The starting design is a 63-residue minibinder whose two helices lie against archaeal Archease, with the second helix supplying most of the contacts. All structures and outcomes here are computed rather than measured, so every effect on binding is a prediction.

Target sequence: MKSRPGRYEYLPHTADAKFVAHGKDLETMFANAAEAMVAIITDPAKVKPKREFPIEKHGRDLERLLSDFLGELLFLLDTEHFLPGKVRTISVKEEGDGTFSLTATVAGDAVQGYDVSCNVKAVTYNDMYVKKTKAGWECCVVVDL

Starting binder: MIRRIIRRIILRILRLIIRILKAIIRFIEKYGGRSEEGHQLRQAAHNRARFFGRLEREVEQQQ

The two are predicted to dock like this:
Amino acid sequence: MKSRPGRYEYLPHTADAKFVAHGKDLETMFANAAEAMVAIITDPAKVKPKREFPIEKHGRDLERLLSDFLGELLFLLDTEHFLPGKVRTISVKEEGDGTFSLTATVAGDAVQGYDVSCNVKAVTYNDMYVKKTKAGWECCVVVDL
Amino acid sequence: MIRRIIRRIILRILRLIIRILKAIIRFIEKYGGRSEEGHQLRQAAHNRARFFGRLEREVEQQQ
Repeated sequence: MKSRPGRYEYLPHTADAKFVAHGKDLETMFANAAEAMVAIITDPAKVKPKREFPIEKHGRDLERLLSDFLGELLFLLDTEHFLPGKVRTISVKEEGDGTFSLTATVAGDAVQGYDVSCNVKAVTYNDMYVKKTKAGWECCVVVDL
Repeated sequence: MIRRIIRRIILRILRLIIRILKAIIRFIEKYGGRSEEGHQLRQAAHNRARFFGRLEREVEQQQ
């Protein structure tokens, strides 16, 4: 990030990134949110799909489910040295008790050799929402850097 | 040479810690159910495993 004198200035404060993701269905929106977060870390288009990891999550609501899904990508990066590139499959279901479940497979590669210039420290609940829109679904996510 | 040996020992310790934390996570997932307490414990273990995983990568990149 670089200030442009007379046009805008970056101020010193806690480093955060905020994005909004959209999709025609929950699955598309979740996949787009994952891409948005990975795009902070690296260029997801450059990540070769050499390996896959399954993800299973359960959450009491969609915000919890999204936070845990994105958090699992960070967990895989940090503990498996796996750089996510693309969500291959994803399914989000509402259970009979009003809770939600997610199953997914994520394709990517060993992180060695990729340009990882920015670290995402945590997915936060600050300003987080998941809402239905006329075009489908929308979420807002803030991550700590 | 001594620096390289120390680095190797540190990496082995970090990898063990991460393995233990992953085992704890699996245990919580199997026996912790869907309670809020179980979720919070799993998240804490996830955060600790991530911390040591990042440290392992940093140490591995040293020369």

The binder covers the target's Phe75 and sets arginines against its acidic Asp68 and Asp78. Each round makes substitutions in the baseline, the best design so far.

Binder Glu36 forms salt bridges with target Arg60 and Arg64, as binder Arg57 does with target Asp78. Is binding lost with E36T and R57A? Yes, predicted binding declines, and the baseline stays. Thr36 only grazes target Arg60, and Ala57 target His81. The missing charge pairs probably explain it, though either substitution could be responsible.

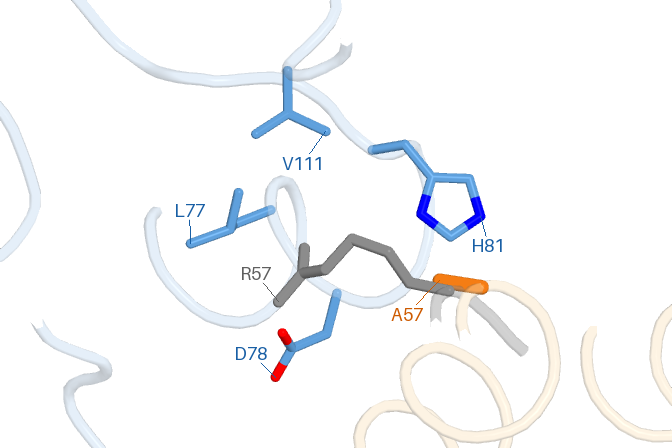
R57A near target Asp78 and His81, with the old side chain gray, the new one orange and target residues blue. Throughout, dashed lines are the polar contacts of just the one model drawn; the discussion ignores those that don't recur across predictions.

Binder His39 rests on target Arg64 and hydrogen-bonds to it, while binder Gln61 has no stable contact. Is binding gained or reduced with H39Y and Q61E? Gained, in the prediction, and this becomes the baseline. Tyr39 lies against target Arg64 and Asp68 and hydrogen-bonds to Asp68 and Tyr125. Glu61 finds no partner, so tyrosine's longer reach and hydroxyl are the likelier cause.

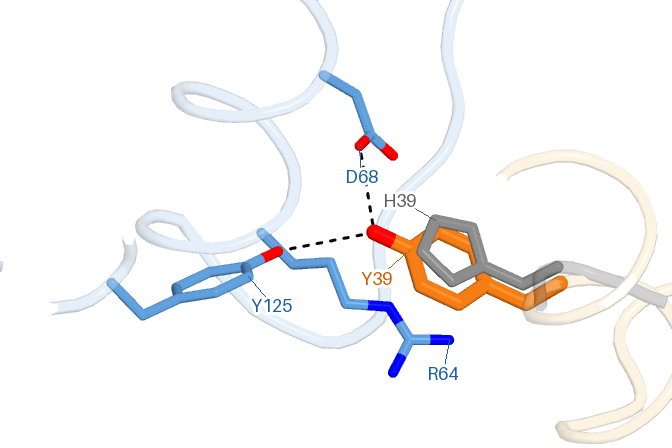
H39Y among target Arg64, Asp68 and Tyr125.

Arg34, in the binder's loop, engages target His58 and Asp97. Binder Arg50 lies across target Leu74, Phe75 and Asp78, pairs with that aspartate, and hydrogen-bonds to the backbone of Val120 and Lys121. How do R34K and R50E affect the thermodynamic favourability of binding? It is predicted to fall sharply. No reliable bound arrangement emerges, plausibly because Glu50 would repel target Asp78 and cannot donate those hydrogen bonds.

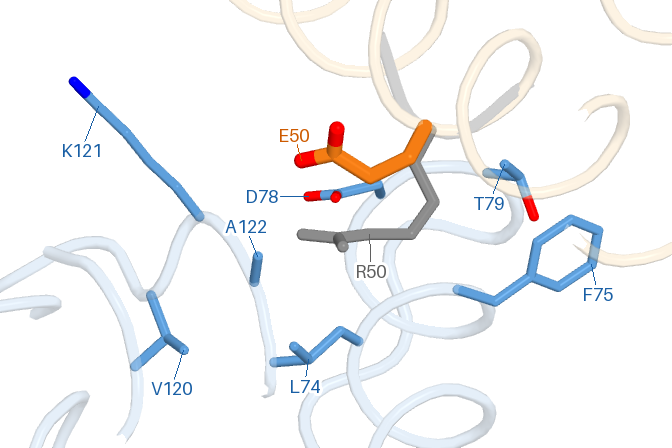
R50E overlaid on the baseline pose, near target Phe75, Asp78 and Lys121.

Binder Gln43 skims target Asp68, while binder Arg50 and Arg57 both pair with target Asp78. Could Q43E, R50M and R57I give the binder a tighter hold? No, the expected hold is far looser, and the binder's placement is uncertain. Methionine keeps much of arginine's length without its charge, and Glu43 may add repulsion from target Asp68.

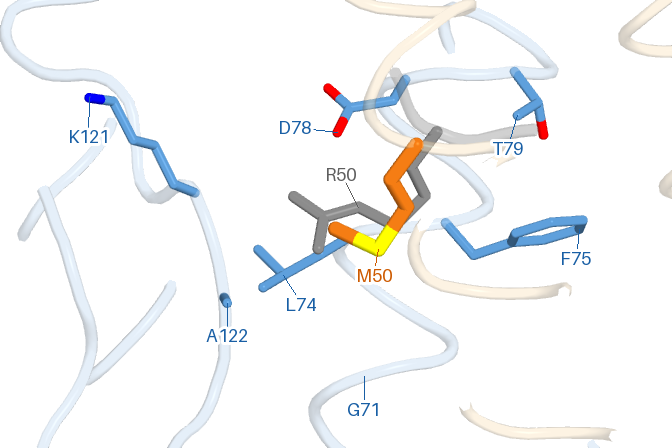
R50M beside target Leu74, Phe75 and Asp78.

Lys22, on the binder's first helix, hydrogen-bonds to the backbone of target Thr79 and pairs with Glu80. Binder Arg54 forms a salt bridge with target Asp78. How would you describe the impact of K22V and R54I on binding? Strongly negative, by prediction, with no dependable docking. Branched hydrocarbons presumably leave this acidic patch short of partners.

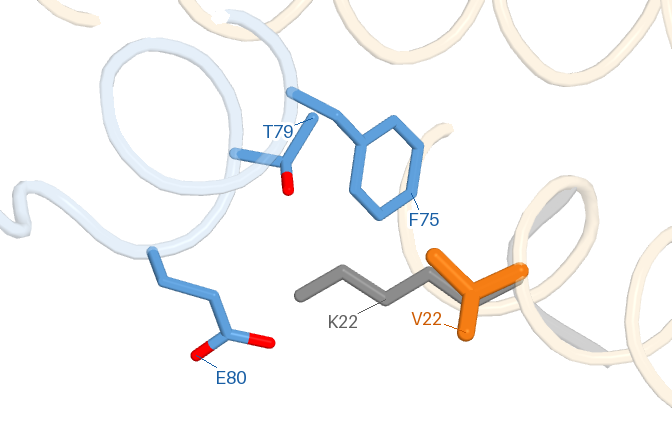
K22V overlaid on the baseline pose, near target Thr79 and Glu80.

Binder Ala49 touches target Phe75, next to binder Arg50 and its hydrogen bonds to the target backbone. Does binding get worse or better with A49Y and R50K? Much worse, the prediction says, and the complex is poorly defined. Tyrosine may crowd the site, or lysine may keep the charge yet fail to reproduce arginine's forked hydrogen bonding.

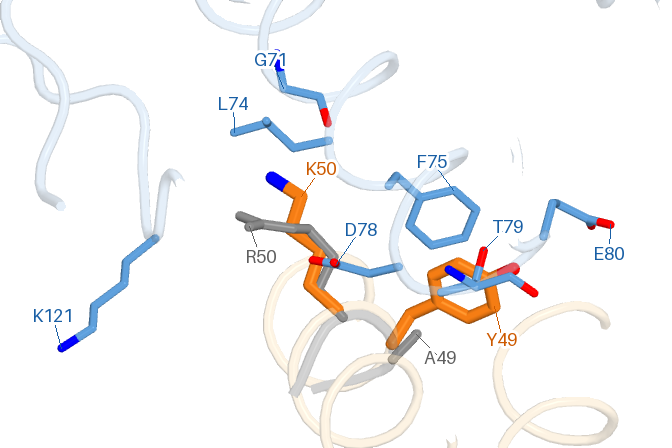
A49Y and R50K overlaid on the baseline pose, around target Phe75 and Asp78.

Binder Glu36 pairs with target Arg60 and Arg64, binder Arg50 pairs with target Asp78, and binder Glu56 hydrogen-bonds to target His81. Is binding lost with E36T, R50L and E56R? Yes, computed binding declines steeply. The new contacts cannot be read reliably, but disrupting polar links along the whole second helix is a plausible cause.

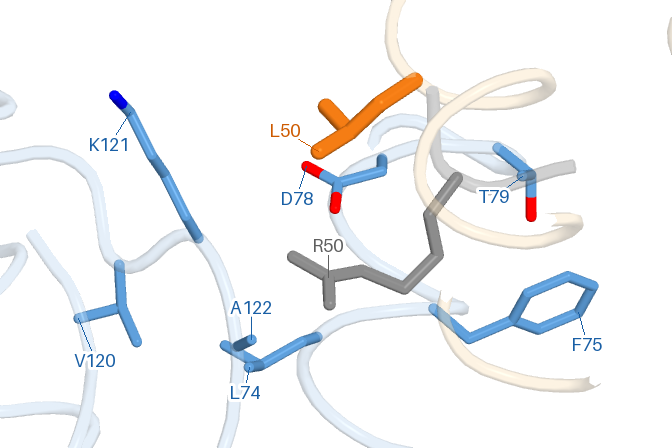
R50L near target Phe75, Asp78 and Val120.

Binder Ile25 leans on target Phe75, while target Asp78 is brushed by binder Gly53 and paired with binder Arg54. Is binding gained or reduced with I25Y, G53N and R54M? Greatly reduced, in the model, which cannot place the binder with confidence. Added bulk at positions 25 and 53, or the missing charge at 54, could each contribute.

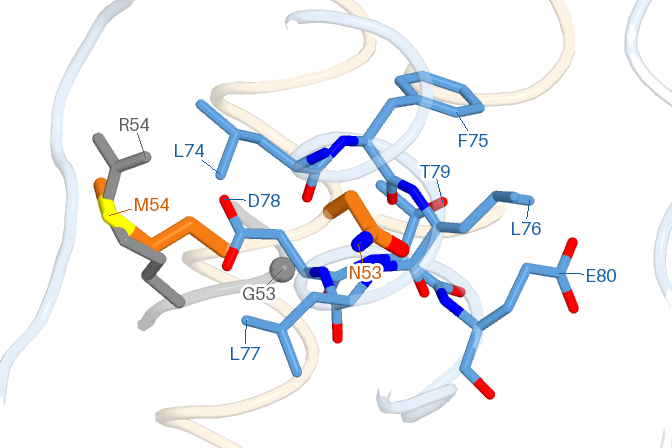
G53N and R54M overlaid on the baseline pose, near target Asp78 and Thr79.

Binder Lys22 holds target Thr79 and Glu80, and binder His46 touches target Phe75 and hydrogen-bonds to Glu72. How do K22N and H46V affect the favourability of binding? It is predicted to be about the same, so the baseline stays. Asn22 settles against target Phe75, which Val46 scarcely reaches. New salt bridges, from binder Arg26 to target Glu72 and binder Glu29 to target Lys57, may offset the losses.

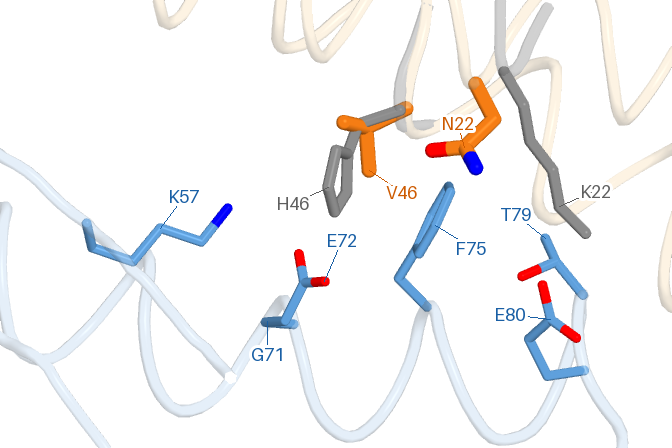
K22N and H46V with target Glu72, Phe75 and Glu80.

Binder Tyr39 hydrogen-bonds to target Asp68 and Tyr125, and binder Glu56 to target His81, while binder Arg57 pairs with target Asp78. Could Y39W, E56Q and R57Y tighten the hold? No, the modelled hold is looser. Gln56 keeps its hydrogen bond and Tyr57 meets target His81 and Val111, but Trp39 lacks the bond to target Tyr125. Binder Lys22 also releases target Thr79, and binder Glu36 its bridge to target Arg60. These losses may outweigh the gains.

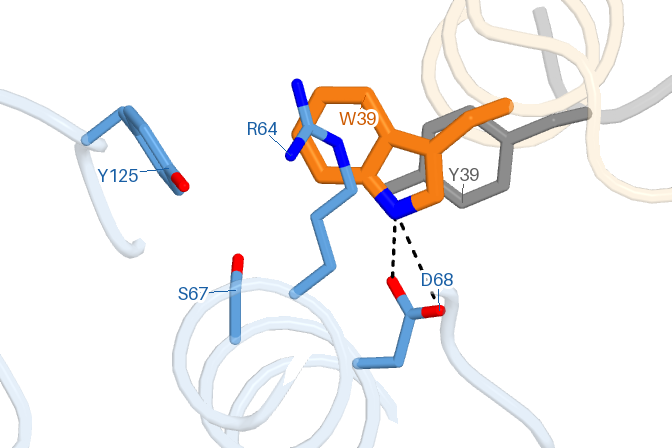
Y39W among target Arg64, Asp68 and Tyr125.

Binder Glu36 pairs with target Arg60 and Arg64, binder Tyr39 sits on target Arg64 and Asp68, and binder Gly53 skims target Asp78. What is the impact of E36Q, Y39E and G53K on binding? Very negative, as computed, with no trustworthy placement. Glu39 would trade an aromatic ring for a negative charge beside target Asp68, probably compounding the loss of charge at 36.

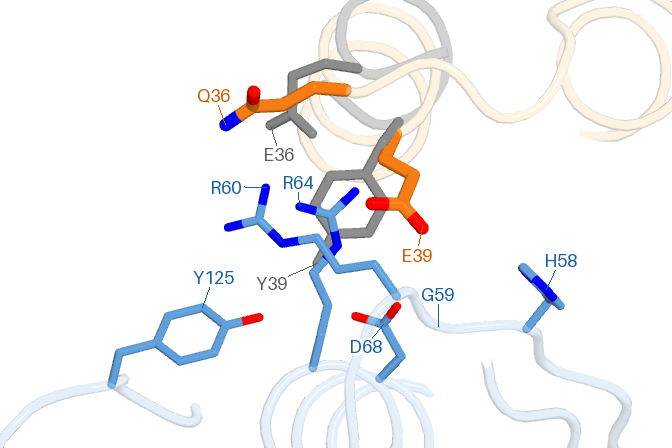
Y39E and E36Q overlaid on the baseline pose, near target Arg60, Arg64 and Asp68.

Binder Glu36 and Tyr39 share target Arg64, while binder His46 contacts target Glu72 and Phe75. Does binding get worse or better with E36K, Y39F and H46R? Far worse, by prediction. Arg46 gains salt bridges to target Asp68 and Glu72 but approaches the positive Lys57. Phe39 packs without hydrogen bonding, and Lys36 forfeits the bridges to the target's arginines. The new charge pairs apparently cannot repay those costs.

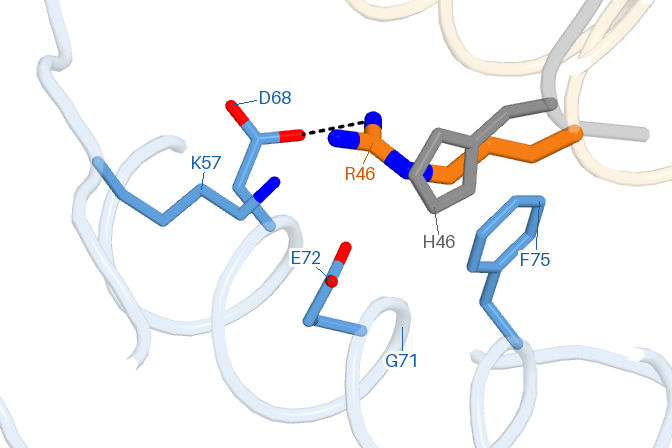
H46R among target Lys57, Asp68, Glu72 and Phe75.

Binder Lys22 and Arg50 pair with target Glu80 and Asp78, respectively. Is binding lost with K22Q and R50Y? Yes, expected binding drops heavily, and no clear docking remains. Since an earlier variant tolerated losing Lys22, suspicion falls on Tyr50, a neutral ring replacing a flexible cation.

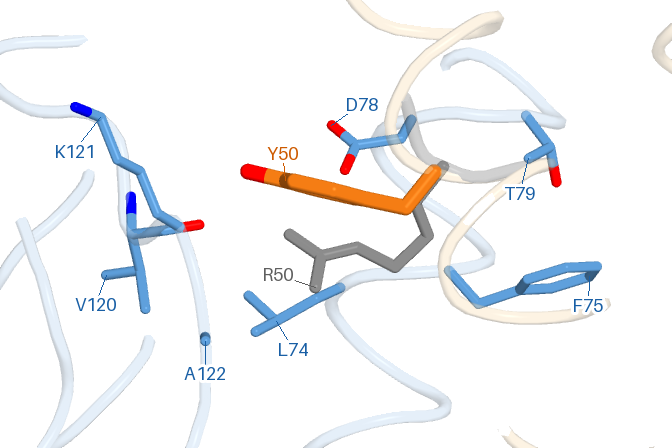
R50Y overlaid on the baseline pose, near target Leu74, Phe75 and Asp78.

Binder Lys22 engages target Thr79 and Glu80, and binder Glu56 hydrogen-bonds to target His81. Is binding gained or reduced with K22H and E56H? Sharply reduced, in the prediction. His22 rests on target Phe75, His56 hardly reaches target His81, and binder Tyr39 stops packing against target Asp68. The lost polar contacts may matter, but others form elsewhere, so the contacts do not explain the size of the drop.

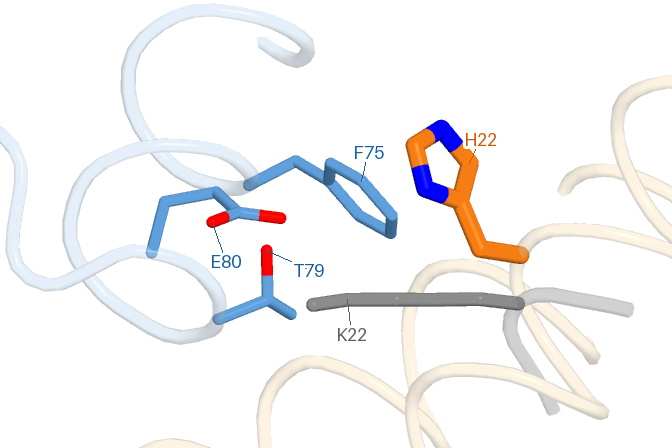
K22H near target Phe75, Thr79 and Glu80.

Binder Arg54 lies against target Asp78 in a salt bridge, and binder Glu56 bonds to target His81. How do R54Y and E56D affect the favourability of binding? It is computed to go far down. Asp56 keeps the hydrogen bond, whereas Tyr54 merely brushes target Asp78 and Asn119, which points to the lost salt bridge.

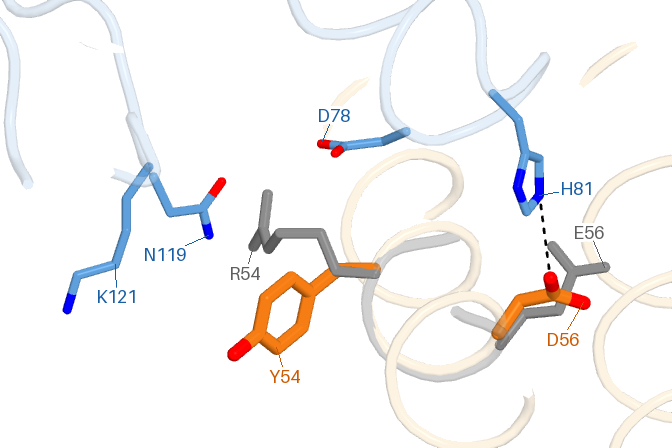
R54Y and E56D with target Asp78, His81 and Asn119.

Binder His46 contacts target Glu72 and Phe75, and binder Arg57 pairs with target Asp78. Could H46M and R57L give a tighter hold? Yes, the predicted hold is tighter, and both enter the baseline. Met46 lies against target Phe75, and Leu57 against target His81, Val111 and Gln112, while binder Gly53 gains a backbone hydrogen bond to target His81. Some other contacts lapse, but nonpolar packing seems to suit these sites, perhaps because binder Arg50 and Arg54 already satisfy target Asp78.

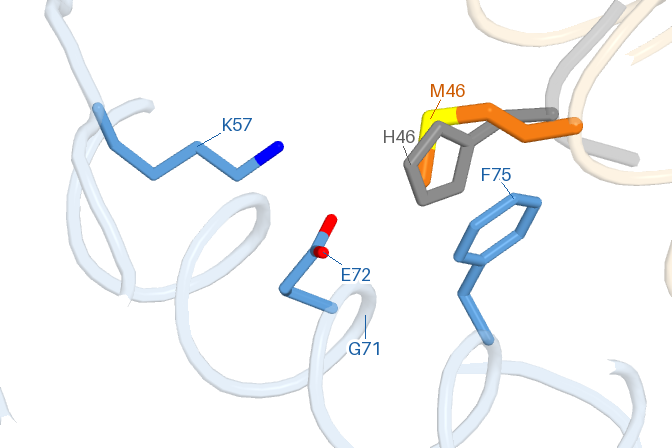
H46M near target Glu72 and Phe75.

Binder Ala45 and Gln62 have no lasting target contact, and binder Glu60 grazes target His81 and Gln112. How would you describe the impact of A45L, E60L and Q62M on binding? Positive, by prediction, and all three are kept. Leu60 only skims target His81, and the other two stay clear, so direct contacts do not explain the gain. A small shift may help, since binder Arg26 and Glu29 now pair with target Glu72 and Lys57, respectively.

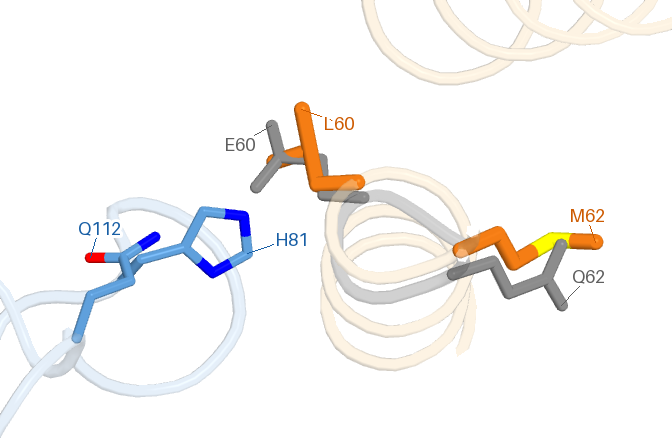
E60L and Q62M with target His81 and Gln112.

That design is the best overall, predicted to bind far better than the start. It carries H39Y, A45L, H46M, R57L, E60L, Q61E and Q62M.

Final binder: MIRRIIRRIILRILRLIIRILKAIIRFIEKYGGRSEEGYQLRQALMNRARFFGRLELEVLEMQ

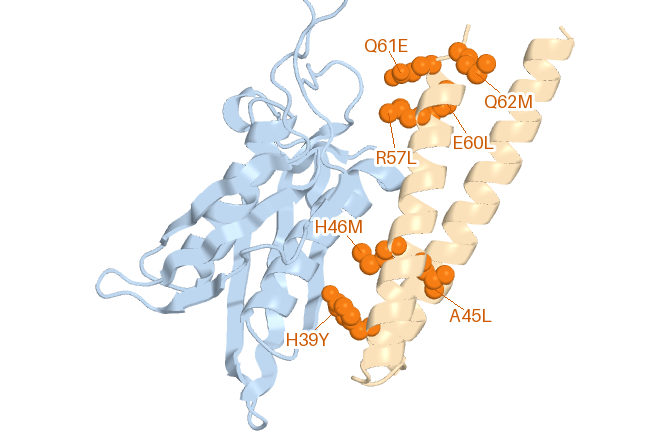
The final complex, with the target pale blue, the binder pale orange and side chains that differ from the start as orange spheres.

Because substitutions always come in groups, each position's role is an inference. The predictions favour binder arginines at 50 and 54 facing target Asp78, with Arg50 also reaching the target backbone. Every variant replacing either fares far worse, even one with lysine at 50. They also favour binder Glu36 against target Arg60 and Arg64, and binder Tyr39, whose ring rests on target Arg64 and whose hydroxyl can reach Tyr125. Nonpolar side chains suit binder positions 46 and 57, as methionine on target Phe75 and leucine on target His81. Binder Glu56 is safest retained, while Lys22 appears replaceable in at least one setting. The predictions argue against placing acids beside target Asp68 or Asp78, removing the negative charge at binder position 36 and, more tentatively, enlarging binder Ala49 or Gly53.